Interviewer: The target is an antibiotic biosynthesis monooxygenase from Bacillaceae.

Target sequence: MKLYITSGTQSFLTKMMEEHQNKELILMQNEDQFILIHQSEEDTFFKEPRKYEVITGFGKFPKKGFAAFHYIPVTDEGRPLFEYHFKNQAVLMQKEPNLTAIRVLRPLASDTYLILTVWEHETSYKNWKPAKSFEEAYSKTNTGKGNQKLPKVFPRPSFITRYTIVNNDKA

Starting minibinder sequence: SEEDADDEAILQLLGMAIWRYLPPEARKEVFRALDEKDYDRLIDILEYHFAKFLGSKSKPVKILRELRERRKRRSQ

In silico complex, binder last:
Amino acid sequence: MKLYITSGTQSFLTKMMEEHQNKELILMQNEDQFILIHQSEEDTFFKEPRKYEVITGFGKFPKKGFAAFHYIPVTDEGRPLFEYHFKNQAVLMQKEPNLTAIRVLRPLASDTYLILTVWEHETSYKNWKPAKSFEEAYSKTNTGKGNQKLPKVFPRPSFITRYTIVNNDKA
Amino acid sequence: SEEDADDEAILQLLGMAIWRYLPPEARKEVFRALDEKDYDRLIDILEYHFAKFLGSKSKPVKILRELRERRKRRSQ
Repeated sequence: MKLYITSGTQSFLTKMMEEHQNKELILMQNEDQFILIHQSEEDTFFKEPRKYEVITGFGKFPKKGFAAFHYIPVTDEGRPLFEYHFKNQAVLMQKEPNLTAIRVLRPLASDTYLILTVWEHETSYKNWKPAKSFEEAYSKTNTGKGNQKLPKVFPRPSFITRYTIVNNDKA
Repeated sequence: SEEDADDEAILQLLGMAIWRYLPPEARKEVFRALDEKDYDRLIDILEYHFAKFLGSKSKPVKILRELRERRKRRSQ
């Protein structure tokens, strides 16, 4: 299973959805942009997609909802235990009330993992208080002095982007 | 437990940091200890390899020793 992301104007992406109604396409928006998500076992028709492999996930994308995209750069040596951690977190998160979908996404062309969570409402996401962030714990362990520092496994800070699902008729 | 989830997160991060220096059998034991939630075993594995790689007075070894002590206090 793969997941592909592209961006564009609302009119362009809406037309693309109308022309490919046989595909699983999810339109999302925030104050800055619109994105279209294509989830498929096959290659995407997107011309310049961001590409991910779905390592694990559950739930279906709802007709309406709030999506949080957590981007986490990870070095190659960090990948095995990072993936182990987030696979197990996804299993535990199946029990979260108001969580409708999760995808743990391995980048195919970059160093940046994507943890995608989809919630019934934005307030559901805001009320969810994640356990101490994985990176915050690392920062506490990696504040060593001089030549006793741990090897760097997070090359750059993580960040979150937030979206609202725009009328997913296939939900 | 929530305390166990915090312990596991710290141990996974330390494991990520030393991963390239773990021999294949140690890597297997890390995954086995995580699967079994045997955090005391995982502390032992990581402490040995960090002490070997960075020295017994290194910050990762101090973190692992402090974590072992904190876990002992919880079980009493």

Designer: All the structures and binding outcomes discussed here are computed, not measured.

Interviewer: What does L14S/L34V/S58Y do to the starting binder, our first template?

Designer: It is expected to hurt. In the template, Leu14 rests against target Leu150 and Leu34 against target Tyr84, while Ser58 only grazes target Gln148. The variant has no reliable pose. Shortening both leucines may remove useful hydrophobic contact, but their effect cannot be separated from that of the new tyrosine.

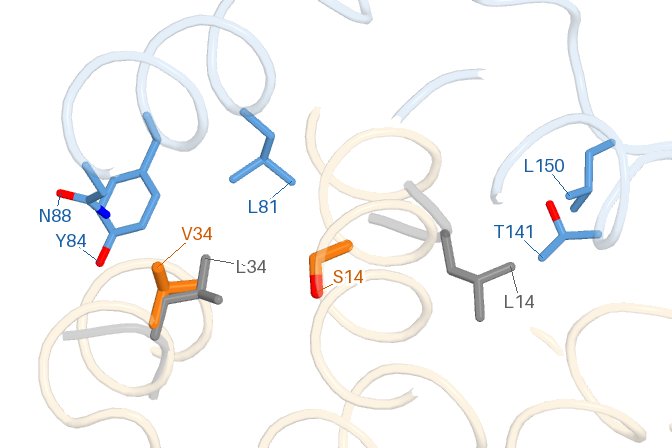
L34V and L14S on the template's pose near target Tyr84 and Leu150, with old side chains gray, new ones orange and target residues blue. Throughout, dashed lines are the polar contacts of just the one model drawn; the text counts only contacts that most of the models share.

Interviewer: And F31V alone?

Designer: Predicted binding is reduced. Phe31, on the binder's second helix, lies against target Leu81 and Tyr84. With valine the binder cannot be placed with confidence, probably because this short, branched side chain cannot span the surface that the ring covers.

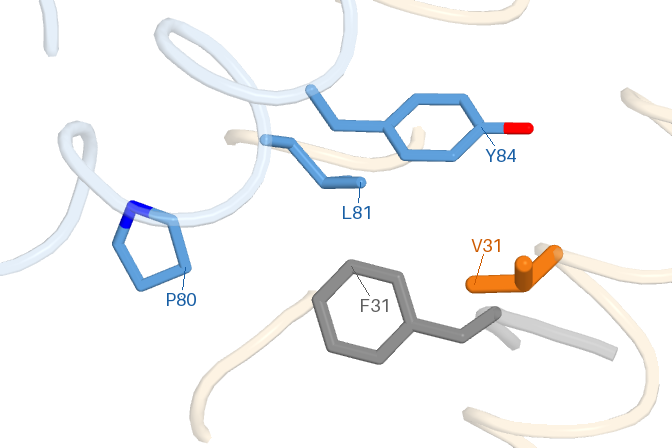
F31V beside target Pro80, Leu81 and Tyr84.

Interviewer: What about leucine there, in A17I/F31L/P60Y?

Designer: That is predicted to destabilize the complex, and no clear pose emerges. Besides removing the ring, it enlarges binder Ala17 and Pro60, which both touch target Leu150. Crowding there could add to a loss at position 31.

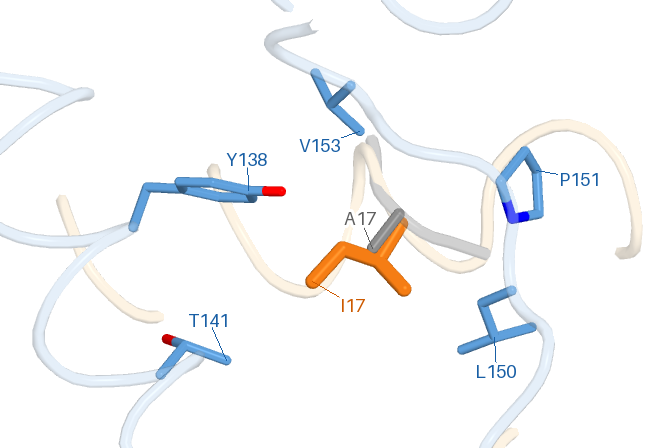
A17I near target Leu150, Pro151 and Val153.

Interviewer: How does D35W/S58N/K59L fare?

Designer: Predicted binding drops. Binder Asp35 hydrogen bonds to target Tyr84, and Lys59, on the binder's fourth helix, to target Thr143. Hydrophobic replacements may sacrifice those polar links, though the variant's pose is too uncertain to show it.

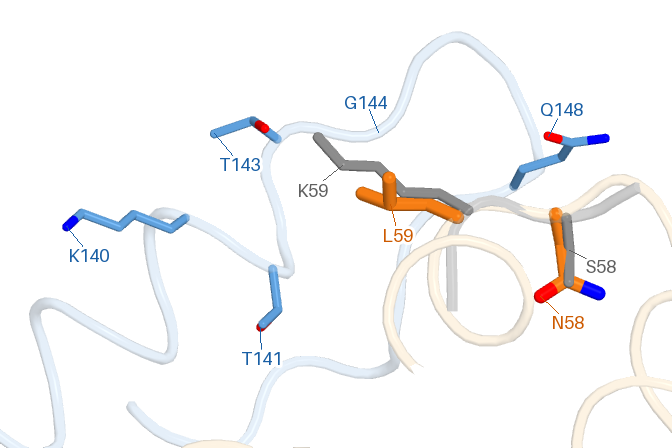
K59L and S58N on the template's pose, near target Thr143 and Gln148.

Interviewer: What happens with A9L/W19D/Y21L, all on the first helix?

Designer: The set is expected to hurt, and it yields no dependable pose. Binder Trp19 covers target Pro80 and Leu81, a nonpolar patch that should suit aspartate poorly. Binder Ala9 and Tyr21 make little or no contact, so W19D is the likeliest cause.

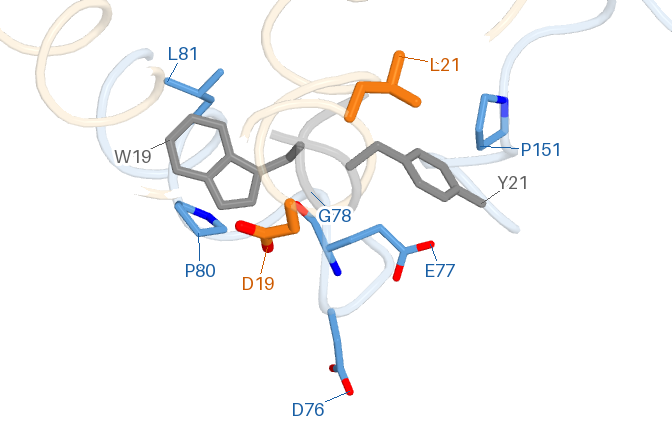
W19D and Y21L on the template's pose, near target Glu77, Pro80 and Leu81.

Interviewer: And A9Q/L13D/G15Y?

Designer: Predicted binding is reduced, with the pose unresolved. Binder Leu13 sits among target Phe134, Ala137, Tyr138 and Phe154, where burying a charge would probably be costly. Binder Gly15 just brushes target Leu81 and may lack room for a ring.

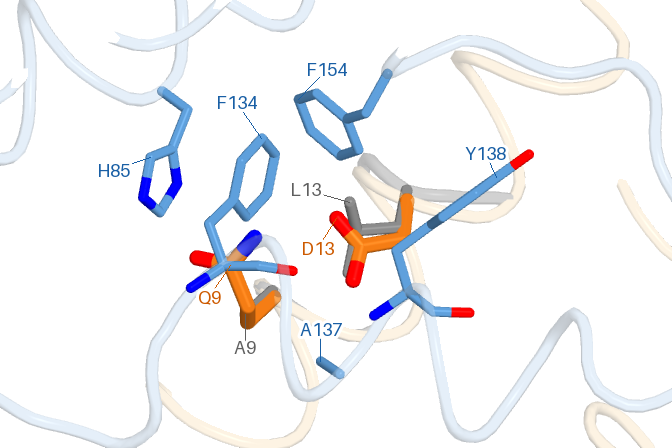
L13D and A9Q on the template's pose, near target Phe134, Tyr138 and Phe154.

Interviewer: What does A9Y/L34F/P60V do?

Designer: It is predicted to destabilize the complex. The original residues lie by target Phe134, Tyr84 and Leu150, respectively. The replacements are largely hydrophobic, so shape may be the problem, but without a trustworthy pose the cause stays open.

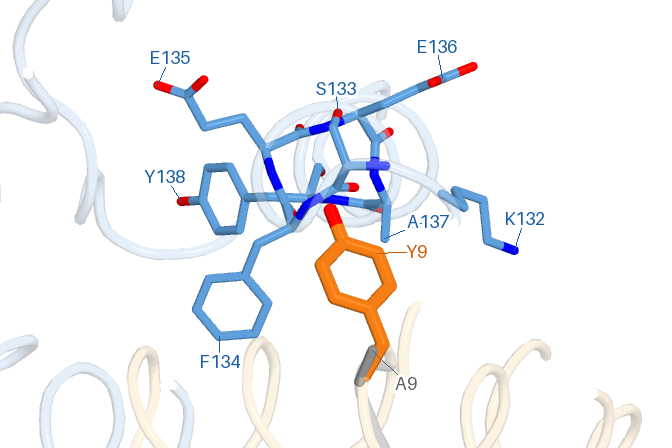
A9Y on the template's pose, near target Phe134 and Ala137.

Interviewer: How about D6E/F31Y/F53K?

Designer: Predicted binding is improved, and this variant becomes the template. Binder Tyr31 lies against target Leu81 and Tyr84, as phenylalanine does. Binder position 6 gives up a faint touch on target Lys132, and position 53 has no consistent contact before or after. The contacts do not explain the gain, but they suggest that either ring fits at 31.

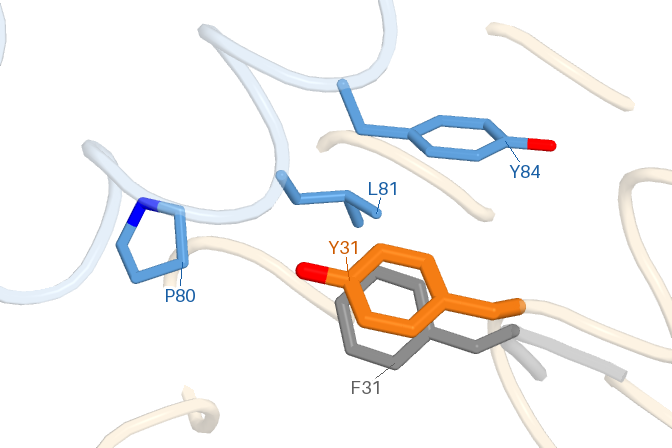
F31Y beside target Pro80, Leu81 and Tyr84.

Interviewer: From that template, what does E2D/Y31I/K62H give?

Designer: Predicted binding is greatly reduced, and no reliable pose remains. Binder Glu2 and Lys62 have no regular partner on the target, so suspicion falls on losing the ring against target Leu81 and Tyr84. That would agree with F31V.

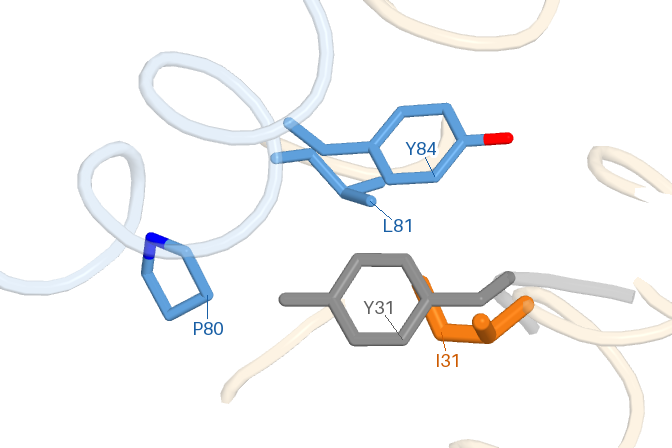
Y31I beside target Pro80, Leu81 and Tyr84.

Interviewer: And A9Q/Y31N/I63L?

Designer: It is expected to hurt badly, leaving the binder's placement uncertain. In this template Ala9 only skims target Phe134 and Ala137, and binder Ile63 makes no lasting contact. Trading the ring at 31 for a small polar amide is a plausible cause, though it is not isolated.

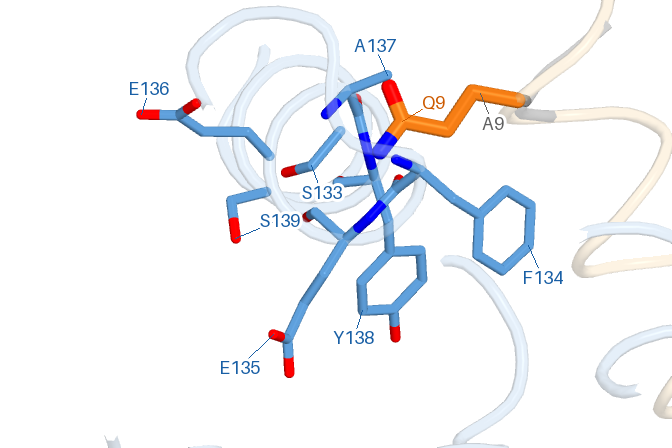
A9Q on the template's pose, near target Phe134 and Ala137.

Interviewer: What about A9M/I10T/M16W?

Designer: It is predicted to destabilize the complex severely, with no convincing pose. Binder Met16 nestles among target Gly78, Leu81, Phe82, Phe134, Val153 and Phe154. A flexible methionine can adapt to such a pocket where a rigid tryptophan may not. Binder Ile10's contact with target Thr141 could also suffer.

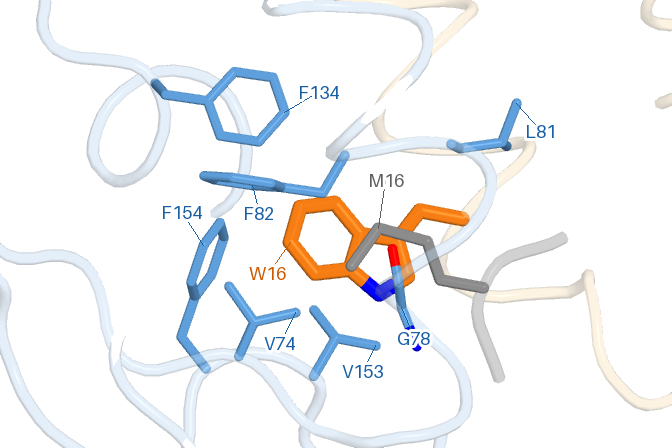
M16W among target Gly78, Leu81, Phe82, Phe134, Val153 and Phe154.

Interviewer: How does W19Y/D35E/H49R compare?

Designer: Predicted binding falls sharply, and the pose is unclear. Tyrosine may cover target Pro80 and Leu81 less fully than tryptophan, and the longer glutamate may misplace the hydrogen bond to target Tyr84. Binder His49 has no stable contact to lose.

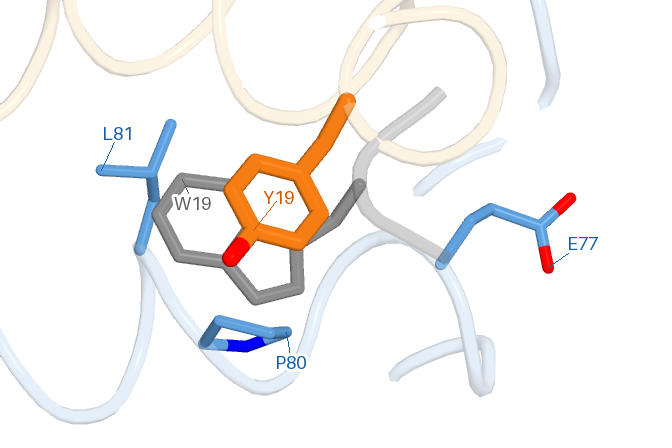
W19Y beside target Glu77, Pro80 and Leu81.

Interviewer: What does A17M do by itself?

Designer: It is expected to hurt. In this template Ala17 fits against target Pro151, whereas methionine only glances off target Thr141, Leu150, Pro151 and Val153. A salt bridge appears between binder Arg20 and target Glu77 but does not make up the difference. A small residue at 17 seems to let the helix sit more snugly.

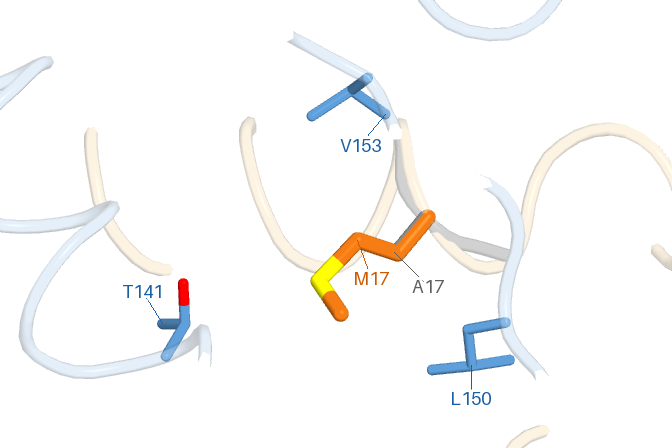
A17M near target Thr141, Leu150 and Val153, with the template laid onto the variant's pose.

Interviewer: And L13Y/Y31F/I63M?

Designer: This is predicted to stabilize the complex, and all three substitutions enter the template. Binder Tyr13 keeps leucine's contacts with target Tyr138 and Phe154, trades Phe134 for Ala137, Thr141 and Val153, and hydrogen bonds to target Asn142. Binder Phe31 meets target Pro80 as well as Leu81 and Tyr84, binder Met63 reaches target Thr141, and binder Ala17 settles against target Leu150. Broader packing may explain the gain, but no one substitution can be credited.

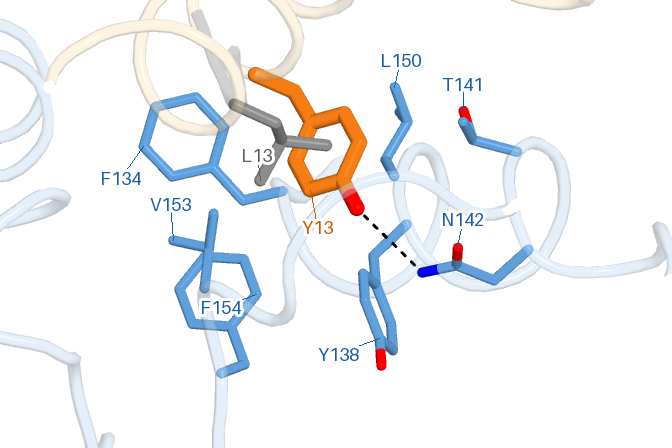
L13Y among target Tyr138, Thr141, Asn142, Val153 and Phe154.

Interviewer: What happens with A17V/W19D/R20M?

Designer: Predicted binding is much reduced, and there is no credible pose. The variant enlarges the alanine facing target Leu150, puts a charge by target Pro80 and Leu81, and removes the arginine lying against target Glu77. Any of these could contribute.

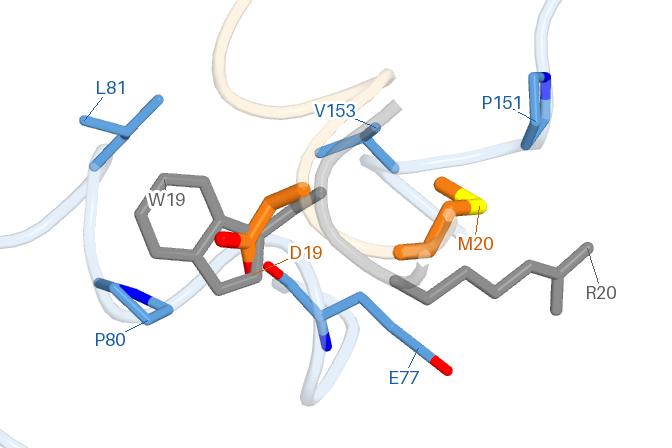
R20M and W19D on the template's pose, near target Glu77, Pro80 and Leu81.

Interviewer: How about Q12I?

Designer: It is expected to help greatly, and it is carried forward. Gln12, on the binder's first helix, touches and hydrogen bonds to target His85. Isoleucine gives up that bond but packs against target Leu81, His85 and Phe134, which suggests that this site rewards nonpolar contact more. Elsewhere, binder Leu34 gains a backbone hydrogen bond to target Tyr84, while binder Met16 loses touch with target Phe134.

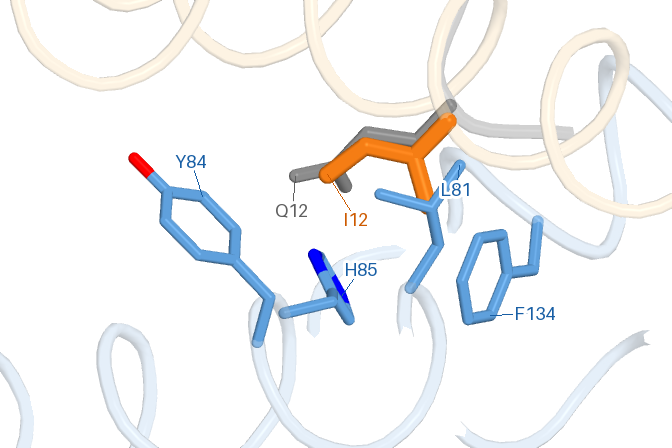
Q12I among target Leu81, Tyr84, His85 and Phe134.

Interviewer: What does E8Q/Y13F/L34E do?

Designer: It is predicted to destabilize the complex strongly, although contacts persist. Binder Gln8 now meets target His85. Binder Phe13 keeps target Tyr138, Val153 and Phe154, exchanging Phe134 for Thr141 and Asn142. Binder Glu34 stays against target Tyr84 and hydrogen bonds to His85, and binder Asp35 gains a bond to target Asn88.

However, binder positions 34 and 35 lose their backbone hydrogen bonds to target Tyr84, and binder Phe31 leaves target Pro80. A charge at 34 may unsettle the second helix, but these mixed changes do not identify a cause.

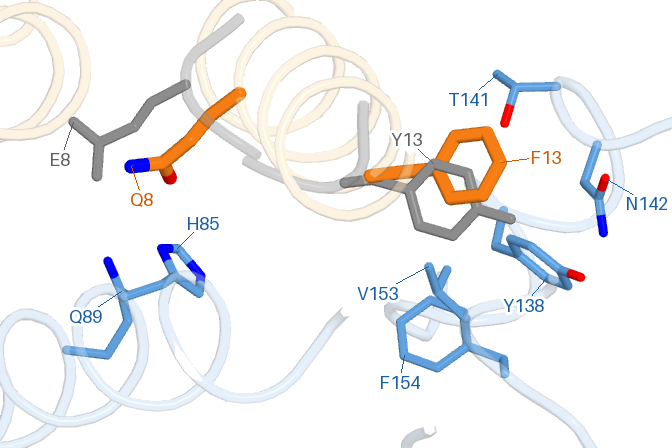
Y13F and E8Q near target His85, Tyr138, Asn142 and Phe154.

Interviewer: And W19V?

Designer: Predicted binding is greatly reduced. Binder Trp19 spans target Glu77, Pro80 and Leu81, whereas valine scarcely reaches Leu81. Binder Val30 and Phe31 also lose target Leu81 and Pro80, respectively. Binder Ala17 shifts from target Leu150 to Pro151, and binder Tyr21 picks up target Glu77. The large ring appears both to cover its own patch and to help seat the second helix.

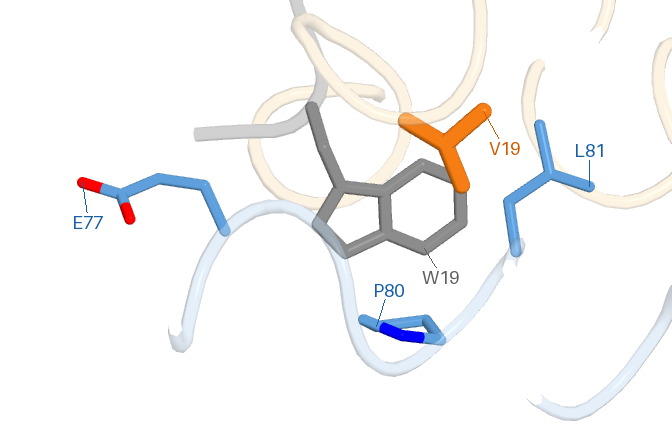
W19V beside target Glu77, Pro80 and Leu81.

Interviewer: Which variant ranks best overall?

Designer: The template with Q12I, whose predicted binding is far better than the start's and whose interface is modelled with confidence. It carries D6E/Q12I/L13Y/F53K/I63M, with position 31 back at phenylalanine.

Final sequence: SEEDAEDEAILIYLGMAIWRYLPPEARKEVFRALDEKDYDRLIDILEYHFAKKLGSKSKPVKMLRELRERRKRRSQ

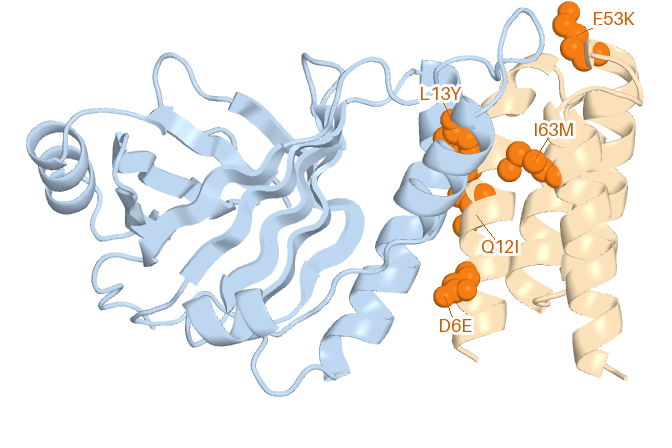
The whole final complex, with the target pale blue, the binder pale orange and side chains that differ from the start as orange spheres.

Interviewer: So what does this target want from a binder?

Designer: The predictions favor a hydrophobic face built mainly from the first two helices. On the first, they favor Ile12 against target Leu81, His85 and Phe134, the only gain traced to a single substitution. They also favor a bulky residue such as Tyr13 by target Tyr138 and Phe154, a flexible Met16 in the neighboring pocket, a small Ala17 by target Leu150, and Trp19 over target Pro80 and Leu81.

On the second helix, they favor phenylalanine or tyrosine at 31, with Leu34 and Asp35 holding target Tyr84 through packing and hydrogen bonds. Binder Phe50 and Pro60 add contact with target Leu150, as binder Met63 does with target Thr141.

The clearest things to avoid are shrinking the rings at 19 or 31 and lengthening the side chain at 17. Acidic residues at 13, 19 or 34 and tryptophan at 16 also look unfavorable, though those predictions come only from variants with several substitutions.